Interviewer: The target is EcfA2, the ATP-binding protein of an energy-coupling factor transporter from Methanocorpusculaceae: MRIVLDAARFAAGSFSLSADAVFSAGPHLISGRIGSGKSTLASALAGLSRPNSGKVVLDGCASPVLLMQFPEYQVTGATLSAEAASWGVLGTEPVFSLLDAKTGGRDPFSLSRGELKRLMLACVFAGDPDVLVLDEPYASLDPEAKGVLTGLIEDRRGITVVFSHETEFAPRNAVKWRIKDGGLVRE

The starting design is a 64-residue minibinder: DERRREFREAMAEILERAERGTPKVRRELGVIAHVLLEEAGDPEGQREFRERFLEVLRRRRARQ

Modelled complex:
Amino acid sequence: MRIVLDAARFAAGSFSLSADAVFSAGPHLISGRIGSGKSTLASALAGLSRPNSGKVVLDGCASPVLLMQFPEYQVTGATLSAEAASWGVLGTEPVFSLLDAKTGGRDPFSLSRGELKRLMLACVFAGDPDVLVLDEPYASLDPEAKGVLTGLIEDRRGITVVFSHETEFAPRNAVKWRIKDGGLVRE
Amino acid sequence: DERRREFREAMAEILERAERGTPKVRRELGVIAHVLLEEAGDPEGQREFRERFLEVLRRRRARQ
Repeated sequence: MRIVLDAARFAAGSFSLSADAVFSAGPHLISGRIGSGKSTLASALAGLSRPNSGKVVLDGCASPVLLMQFPEYQVTGATLSAEAASWGVLGTEPVFSLLDAKTGGRDPFSLSRGELKRLMLACVFAGDPDVLVLDEPYASLDPEAKGVLTGLIEDRRGITVVFSHETEFAPRNAVKWRIKDGGLVRE
Repeated sequence: DERRREFREAMAEILERAERGTPKVRRELGVIAHVLLEEAGDPEGQREFRERFLEVLRRRRARQ
């Protein structure tokens, strides 16, 4: 399984990004400045947008999942339990256990950004998709939660693409990429 | 600029479609809106859209 960026070009008002790349199974870490096209690239890898020219090809994999930097935009459930169920999750998750009897009836929008992110991370990892795209998943996590997240990423067999500047908790086996000068380059 | 104008003009339609849509459609519209906000470089539009999108979700839940 792999994702192929074949002469892919993304352009919108404030940026232009060209990419020729292959993402094989395992973790990939992409860094880049604000406004460099990170979210556009993330949505393209998730099949939610197309490049202006060239191609994004999912080869031997299907149905990618994206968790956005601002997870509020992806909330569909009226309660934490309903939100988890919308991702196919039932029961208690380990360190991200916001789904116990005391909290399952809460409105997802009553959670802090960090709490909501932890819930949504638990949901997408439980689904274990072939392709998982994570936009700034380390933001708003304490060090213990970052360590758990890194372990979850490292344990996946599918393609995991992480948009982050994280260094201390970065997955040790990650292929590293940088968006620089309007291009996606391997580091 | 023109990108910001385009997003702001479309915001009401995005929110209306999110109100009527299935959970899958709402999730996808959330992604699309986030990308458009980032591409437009419009922090005030980002805050306004977030507040209105959350209100749509609250209204949607009240109908359930």

Where do they meet?

Designer: Binder helix 2 lies across the target's Leu48, Leu66, Met68 and Phe70, reaching Ser39 at one end and a polar patch around Glu83 at the other. Helix 3 covers the target's Glu72, Tyr73 and Phe109. All structures and outcomes here come from computation, not measurement.

Interviewer: The first trial makes the binder mutations Pro23Ala/Leu57Gln. What happens?

Designer: Predicted affinity rises, and this becomes the baseline. Ala23 rests against the target's Thr76, as proline did. Position 57, in helix 3, trades packing on the target's Val75 and Phe109 for a hydrogen bond to the Val75 backbone, while binder Arg61 gains one to the target's Gly77 backbone. That loop may suit polar partners, though either mutation could be responsible.

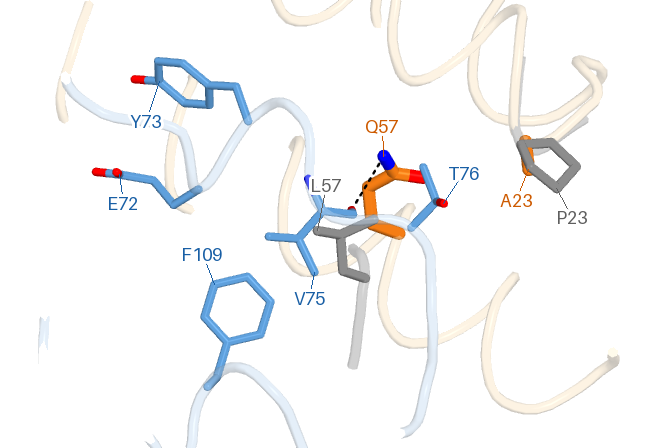
Pro23Ala/Leu57Gln near the target's Val75, Thr76 and Phe109, with old side chains gray, new ones orange and target residues blue. Here and below, any dashes link polar atoms that lie close in one sampled model; some don't hold up in repeat predictions, and the text doesn't count them.

Interviewer: And Arg27Lys/His34Phe, both in helix 2?

Designer: The modelled interaction gets much stronger, so both stay. Lys27 keeps arginine's salt bridge to the target's Glu83 and hydrogen bonds to Thr76, Ser86 and the Gln74 backbone. Phe34 adds the target's Phe70 to histidine's contacts with Met68 and Tyr73, plausibly a better match for that hydrophobic surface. Their contributions can't be separated here, and the gain comes despite losing the previous trial's new backbone bonds.

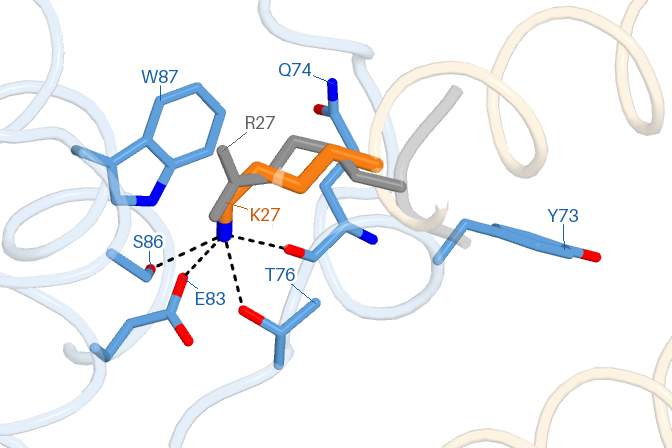
Arg27Lys with the target's Gln74, Thr76, Glu83, Ser86 and Trp87.

Interviewer: What about Leu37Ile/Leu54Phe?

Designer: The pair scores above the baseline and is kept. Leu37, in helix 2, had no lasting contact, whereas isoleucine reaches the target's Tyr73. Phe54, in helix 3, retains leucine's contact with Tyr73 and extends to the target's Glu72. Closer enclosure of that tyrosine may be the benefit.

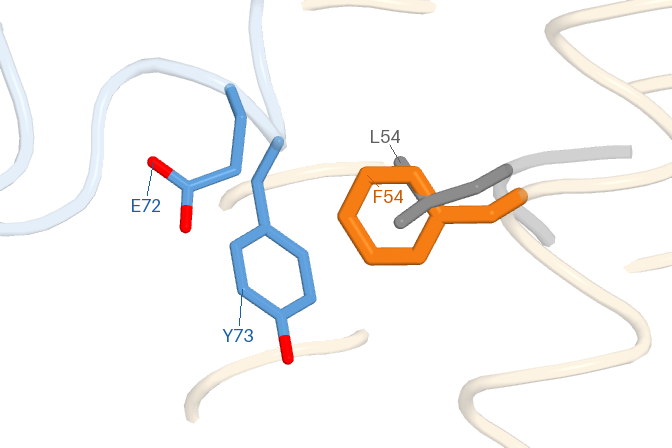
Leu54Phe beside the target's Glu72 and Tyr73.

Interviewer: How does Phe34Leu/Arg61Lys fare?

Designer: It comes out far behind in the prediction and is dropped. No reliable bound arrangement emerges. In the baseline, Phe34 covers the target's Met68, Phe70 and Tyr73, and Arg61, late in helix 3, lies along its Thr76, Gly77 and Phe109. Losing either the aromatic ring or arginine's broad, flat tip could be the cause.

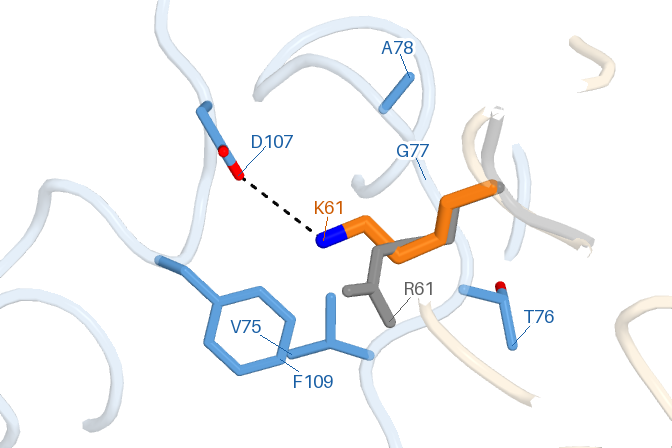
Arg61Lys near the target's Thr76, Gly77 and Phe109.

Interviewer: What does Arg26Lys/Ile32Val do in helix 2?

Designer: Predicted affinity falls sharply, so the baseline stands. Arg26 leaned on the target's Thr76, which lysine only grazes, and valine loses Ile32's faint contact with the target's Leu48. Binder Lys27 also stops packing against the target's Gln74, and binder Glu38 loses its hydrogen bond to the target's Ser39. The smaller side chains may loosen the helix's seating.

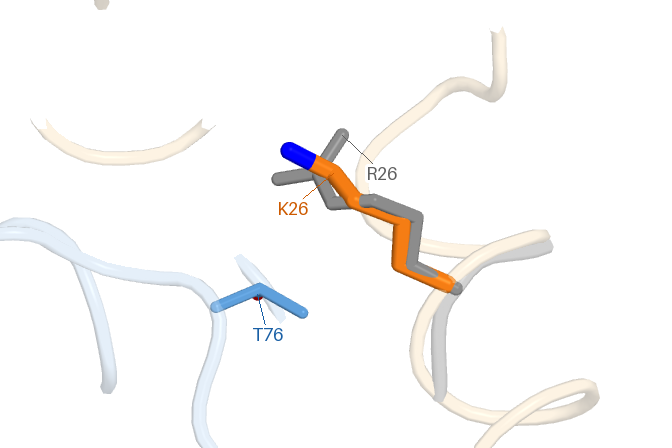
Arg26Lys next to the target's Thr76.

Interviewer: And Lys27Tyr alone?

Designer: It scores far below the baseline and is discarded. The model can't place the binder with any certainty. Lysine's charged tip sat among the target's Glu83, Thr76 and Ser86, with its chain against Trp87. A rigid, neutral ring can't make the salt bridge and probably fits poorly.

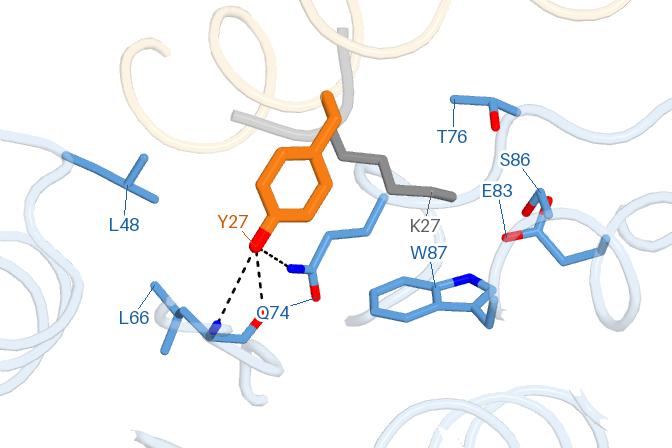
Lys27Tyr amid the target's Gln74, Thr76, Glu83, Ser86 and Trp87.

Interviewer: Next is Glu28Gln/Arg61Asn.

Designer: The modelled interaction gets weaker, and neither is kept. Gln28, in helix 2, touches the target's Leu48 just as glutamate did. Asn61 hydrogen-bonds to the target's Val75 backbone and still meets Thr76, but no longer Gly77 or Phe109. The binder's terminal Gln64 also lets go of the target's Gly77 and Ala78. I suspect the shorter reach at 61, though it isn't isolated.

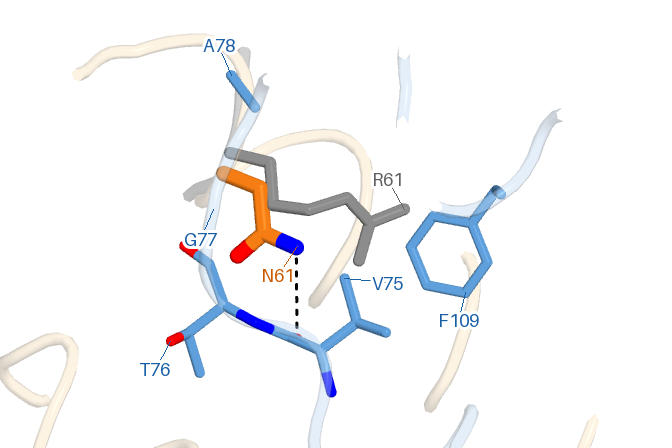
Arg61Asn with the target's Val75, Thr76, Gly77 and Phe109.

Interviewer: What comes of Lys27Leu/Glu39Phe?

Designer: It lands far behind in the prediction, and the baseline is unchanged. There is no trustworthy complex to inspect. Leucine can't reproduce Lys27's polar bonds. Phenylalanine can't replace the hydrogen bond to the target's Thr40 made by Glu39, which also touches the target's Ala12 from helix 2. Either loss might explain it.

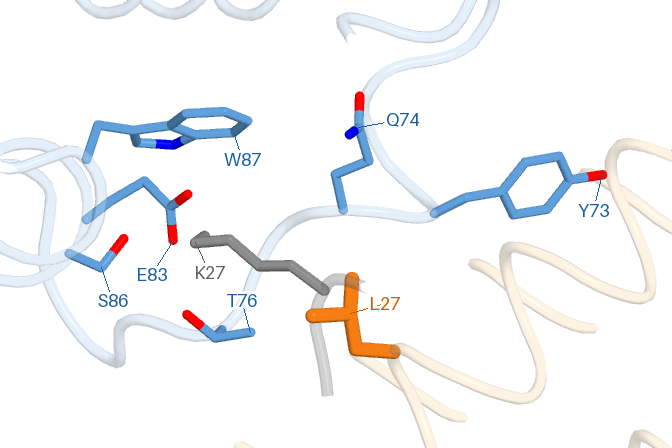
Lys27Leu among the target's Gln74, Thr76, Glu83, Ser86 and Trp87.

Interviewer: And Asp1Ser/Leu15Val?

Designer: Predicted affinity is about level, so the baseline remains. Position 1 is at the binder's tip and 15 is in helix 1. Neither holds a contact with the target before or after, which fits the outcome.

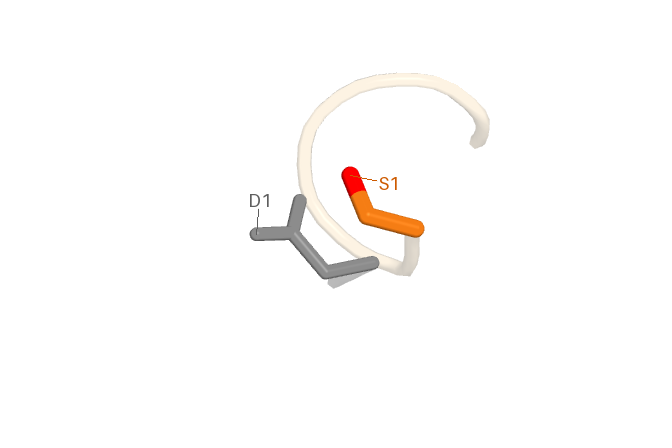
Asp1Ser, with no target residue near enough to draw.

Interviewer: What about Phe54Tyr?

Designer: The modelled interaction gets much weaker, so phenylalanine stays. Both rings lie against the target's Glu72 and Tyr73, and binder Arg50 even gains contact with Tyr73, so the contacts don't explain it. Perhaps the added hydroxyl is shielded from water without finding a partner.

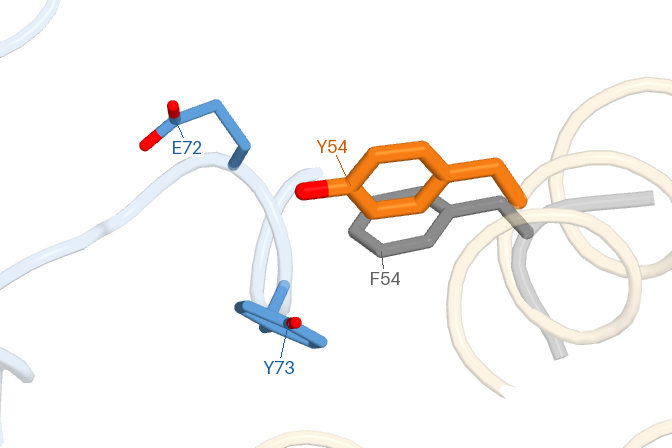
Phe54Tyr against the target's Glu72 and Tyr73.

Interviewer: And Ile37Tyr?

Designer: It comes out ahead in the prediction and becomes the baseline. Isoleucine touched the target's Tyr73, yet tyrosine has no persistent target contact. Binder Arg50 exchanges its hydrogen bond to Tyr73 for packing there and a salt bridge to the target's Glu72. Binder Lys27 regains packing on the target's Thr76, while binder Glu38 loses its bond to the target's Ser39. The benefit may therefore be indirect.

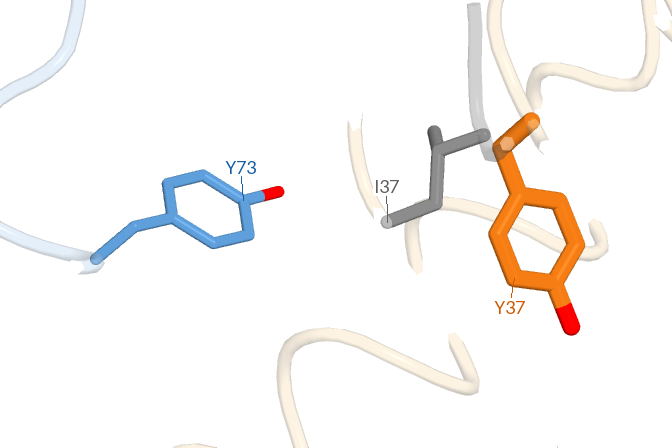
Ile37Tyr near the target's Tyr73.

Interviewer: How does Asp1Ser/Lys27Arg do?

Designer: Predicted affinity falls, and the pair is set aside. Ser1 again makes no steady contact, which points to position 27. Arginine bonds to the target's Ser86 but lacks lysine's salt bridge to Glu83 and hydrogen bonds to Thr76 and Gln74. It made those in the starting design, so its fit seems to depend on the surrounding binder.

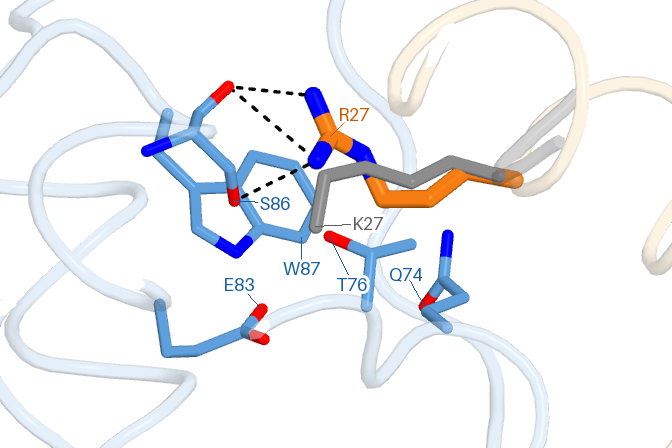
Lys27Arg with the target's Gln74, Thr76, Glu83, Ser86 and Trp87.

Interviewer: What does Val35Ile do?

Designer: It scores far below the baseline, and valine is retained. Both sit in helix 2 against the target's Ser39 and Thr40, so the contacts offer no explanation. My inference is that there is little room for an extra carbon.

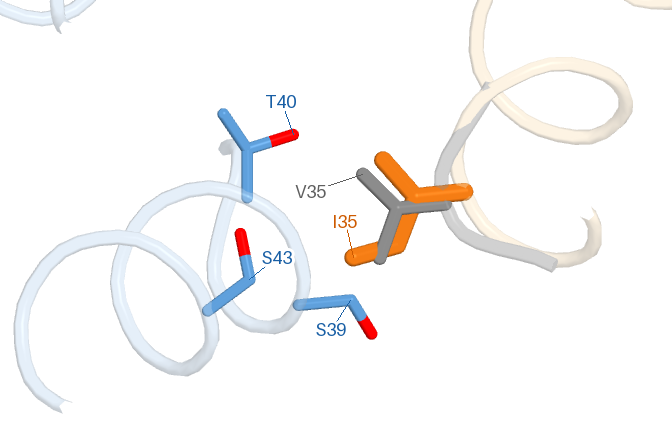
Val35Ile beside the target's Ser39, Thr40 and Ser43.

Interviewer: And Lys27Arg/Phe53Trp?

Designer: The modelled interaction gets far weaker, so neither carries forward. Arg27 again misses the target's Glu83. Trp53, in helix 3, keeps phenylalanine's packing on the target's Tyr73 and adds a hydrogen bond to its backbone. Binder Arg61 gains a salt bridge to the target's Asp107. Even so, the loss exceeds that of the previous Lys27Arg trial, hinting that tryptophan's bulk has a cost.

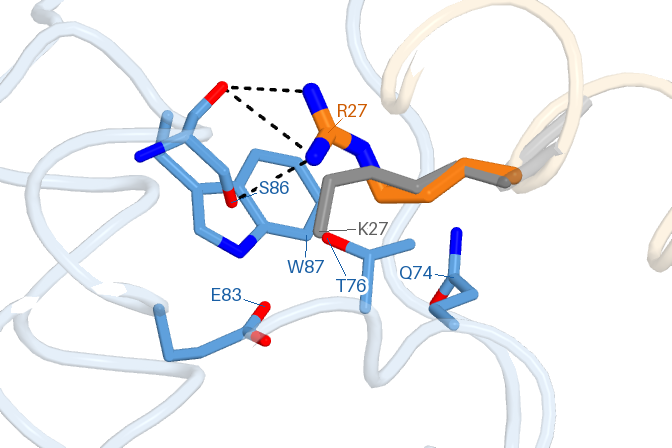
Lys27Arg near the target's Gln74, Glu83, Ser86 and Trp87.

Interviewer: What about Val35Ile/Phe53Trp?

Designer: Predicted affinity falls steeply, leaving the baseline in place. Ile35 touches the target's Ser39 but loses Thr40, while Trp53 again packs on the target's Tyr73 and bonds to its backbone. Val35Ile alone is already very costly, so all I can say is that tryptophan doesn't rescue it.

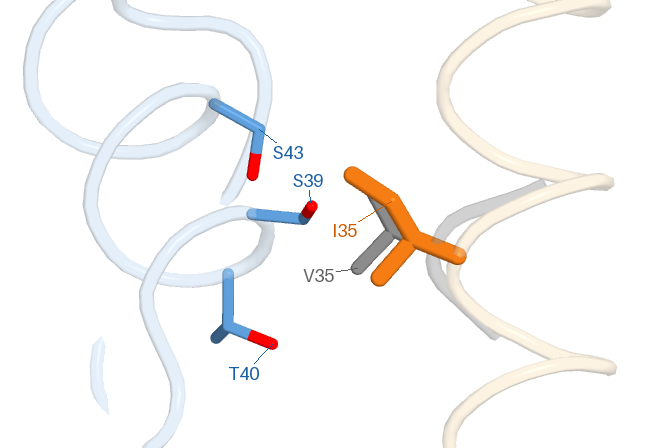
Val35Ile with the target's Ser39, Thr40 and Ser43.

Interviewer: And Arg61Glu?

Designer: It comes out far behind in the prediction and isn't adopted. No dependable binding arrangement is found. Arginine stretched across the target's Thr76, Gly77, Ala78 and Phe109. Glutamate is shorter and may be repelled by the target's nearby Asp107. Since the lysine and asparagine designs also lose, charge may matter alongside shape.

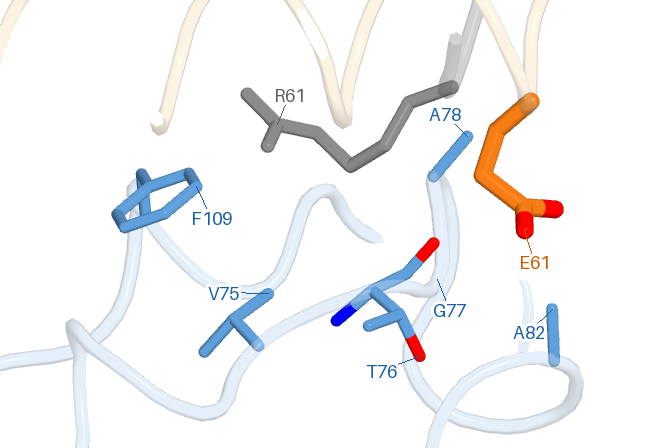
Arg61Glu near the target's Thr76, Gly77, Ala78 and Phe109.

Interviewer: Which design is best overall?

Designer: The one from the Ile37Tyr trial. It scores far above the start, has a confidently predicted interface, and carries Pro23Ala/Arg27Lys/His34Phe/Leu37Tyr/Leu54Phe/Leu57Gln: DERRREFREAMAEILERAERGTAKVRKELGVIAFVLYEEAGDPEGQREFRERFFEVQRRRRARQ

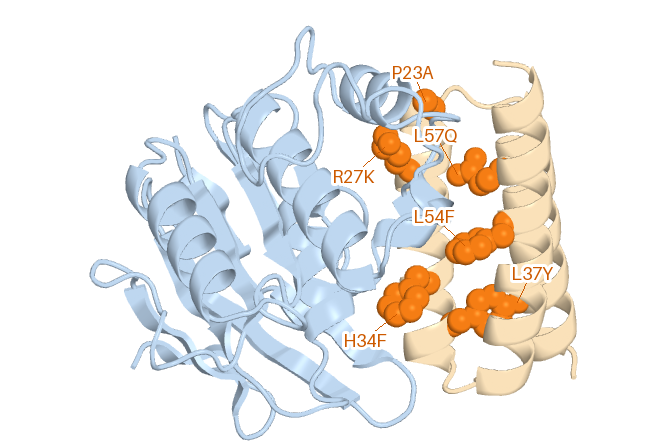
The whole final complex, with the target pale blue, the binder pale orange and side chains that differ from the start as orange spheres.

Interviewer: So what does this target want from a binder?

Designer: The predictions favor lysine at binder position 27, reaching the target's Glu83, and arginine at 61, spanning the target's Thr76 to Ala78 and Phe109. They favor phenylalanines at 34, 53 and 54 around the target's Tyr73, and a small valine at 35 against its Ser39 and Thr40. Tyrosine at 37 helps, apparently indirectly. In the modelled complex, binder Val31 covers the target's Leu48, Leu66 and Met68, while binder Arg26 and Arg50 engage the target's Thr76 and Glu72 respectively.

The predictions argue against uncharged side chains at 27, an acid at 61, isoleucine at 35, tyrosine at 54 and, less certainly, tryptophan at 53. Even one added carbon or hydroxyl can cost a great deal of predicted affinity.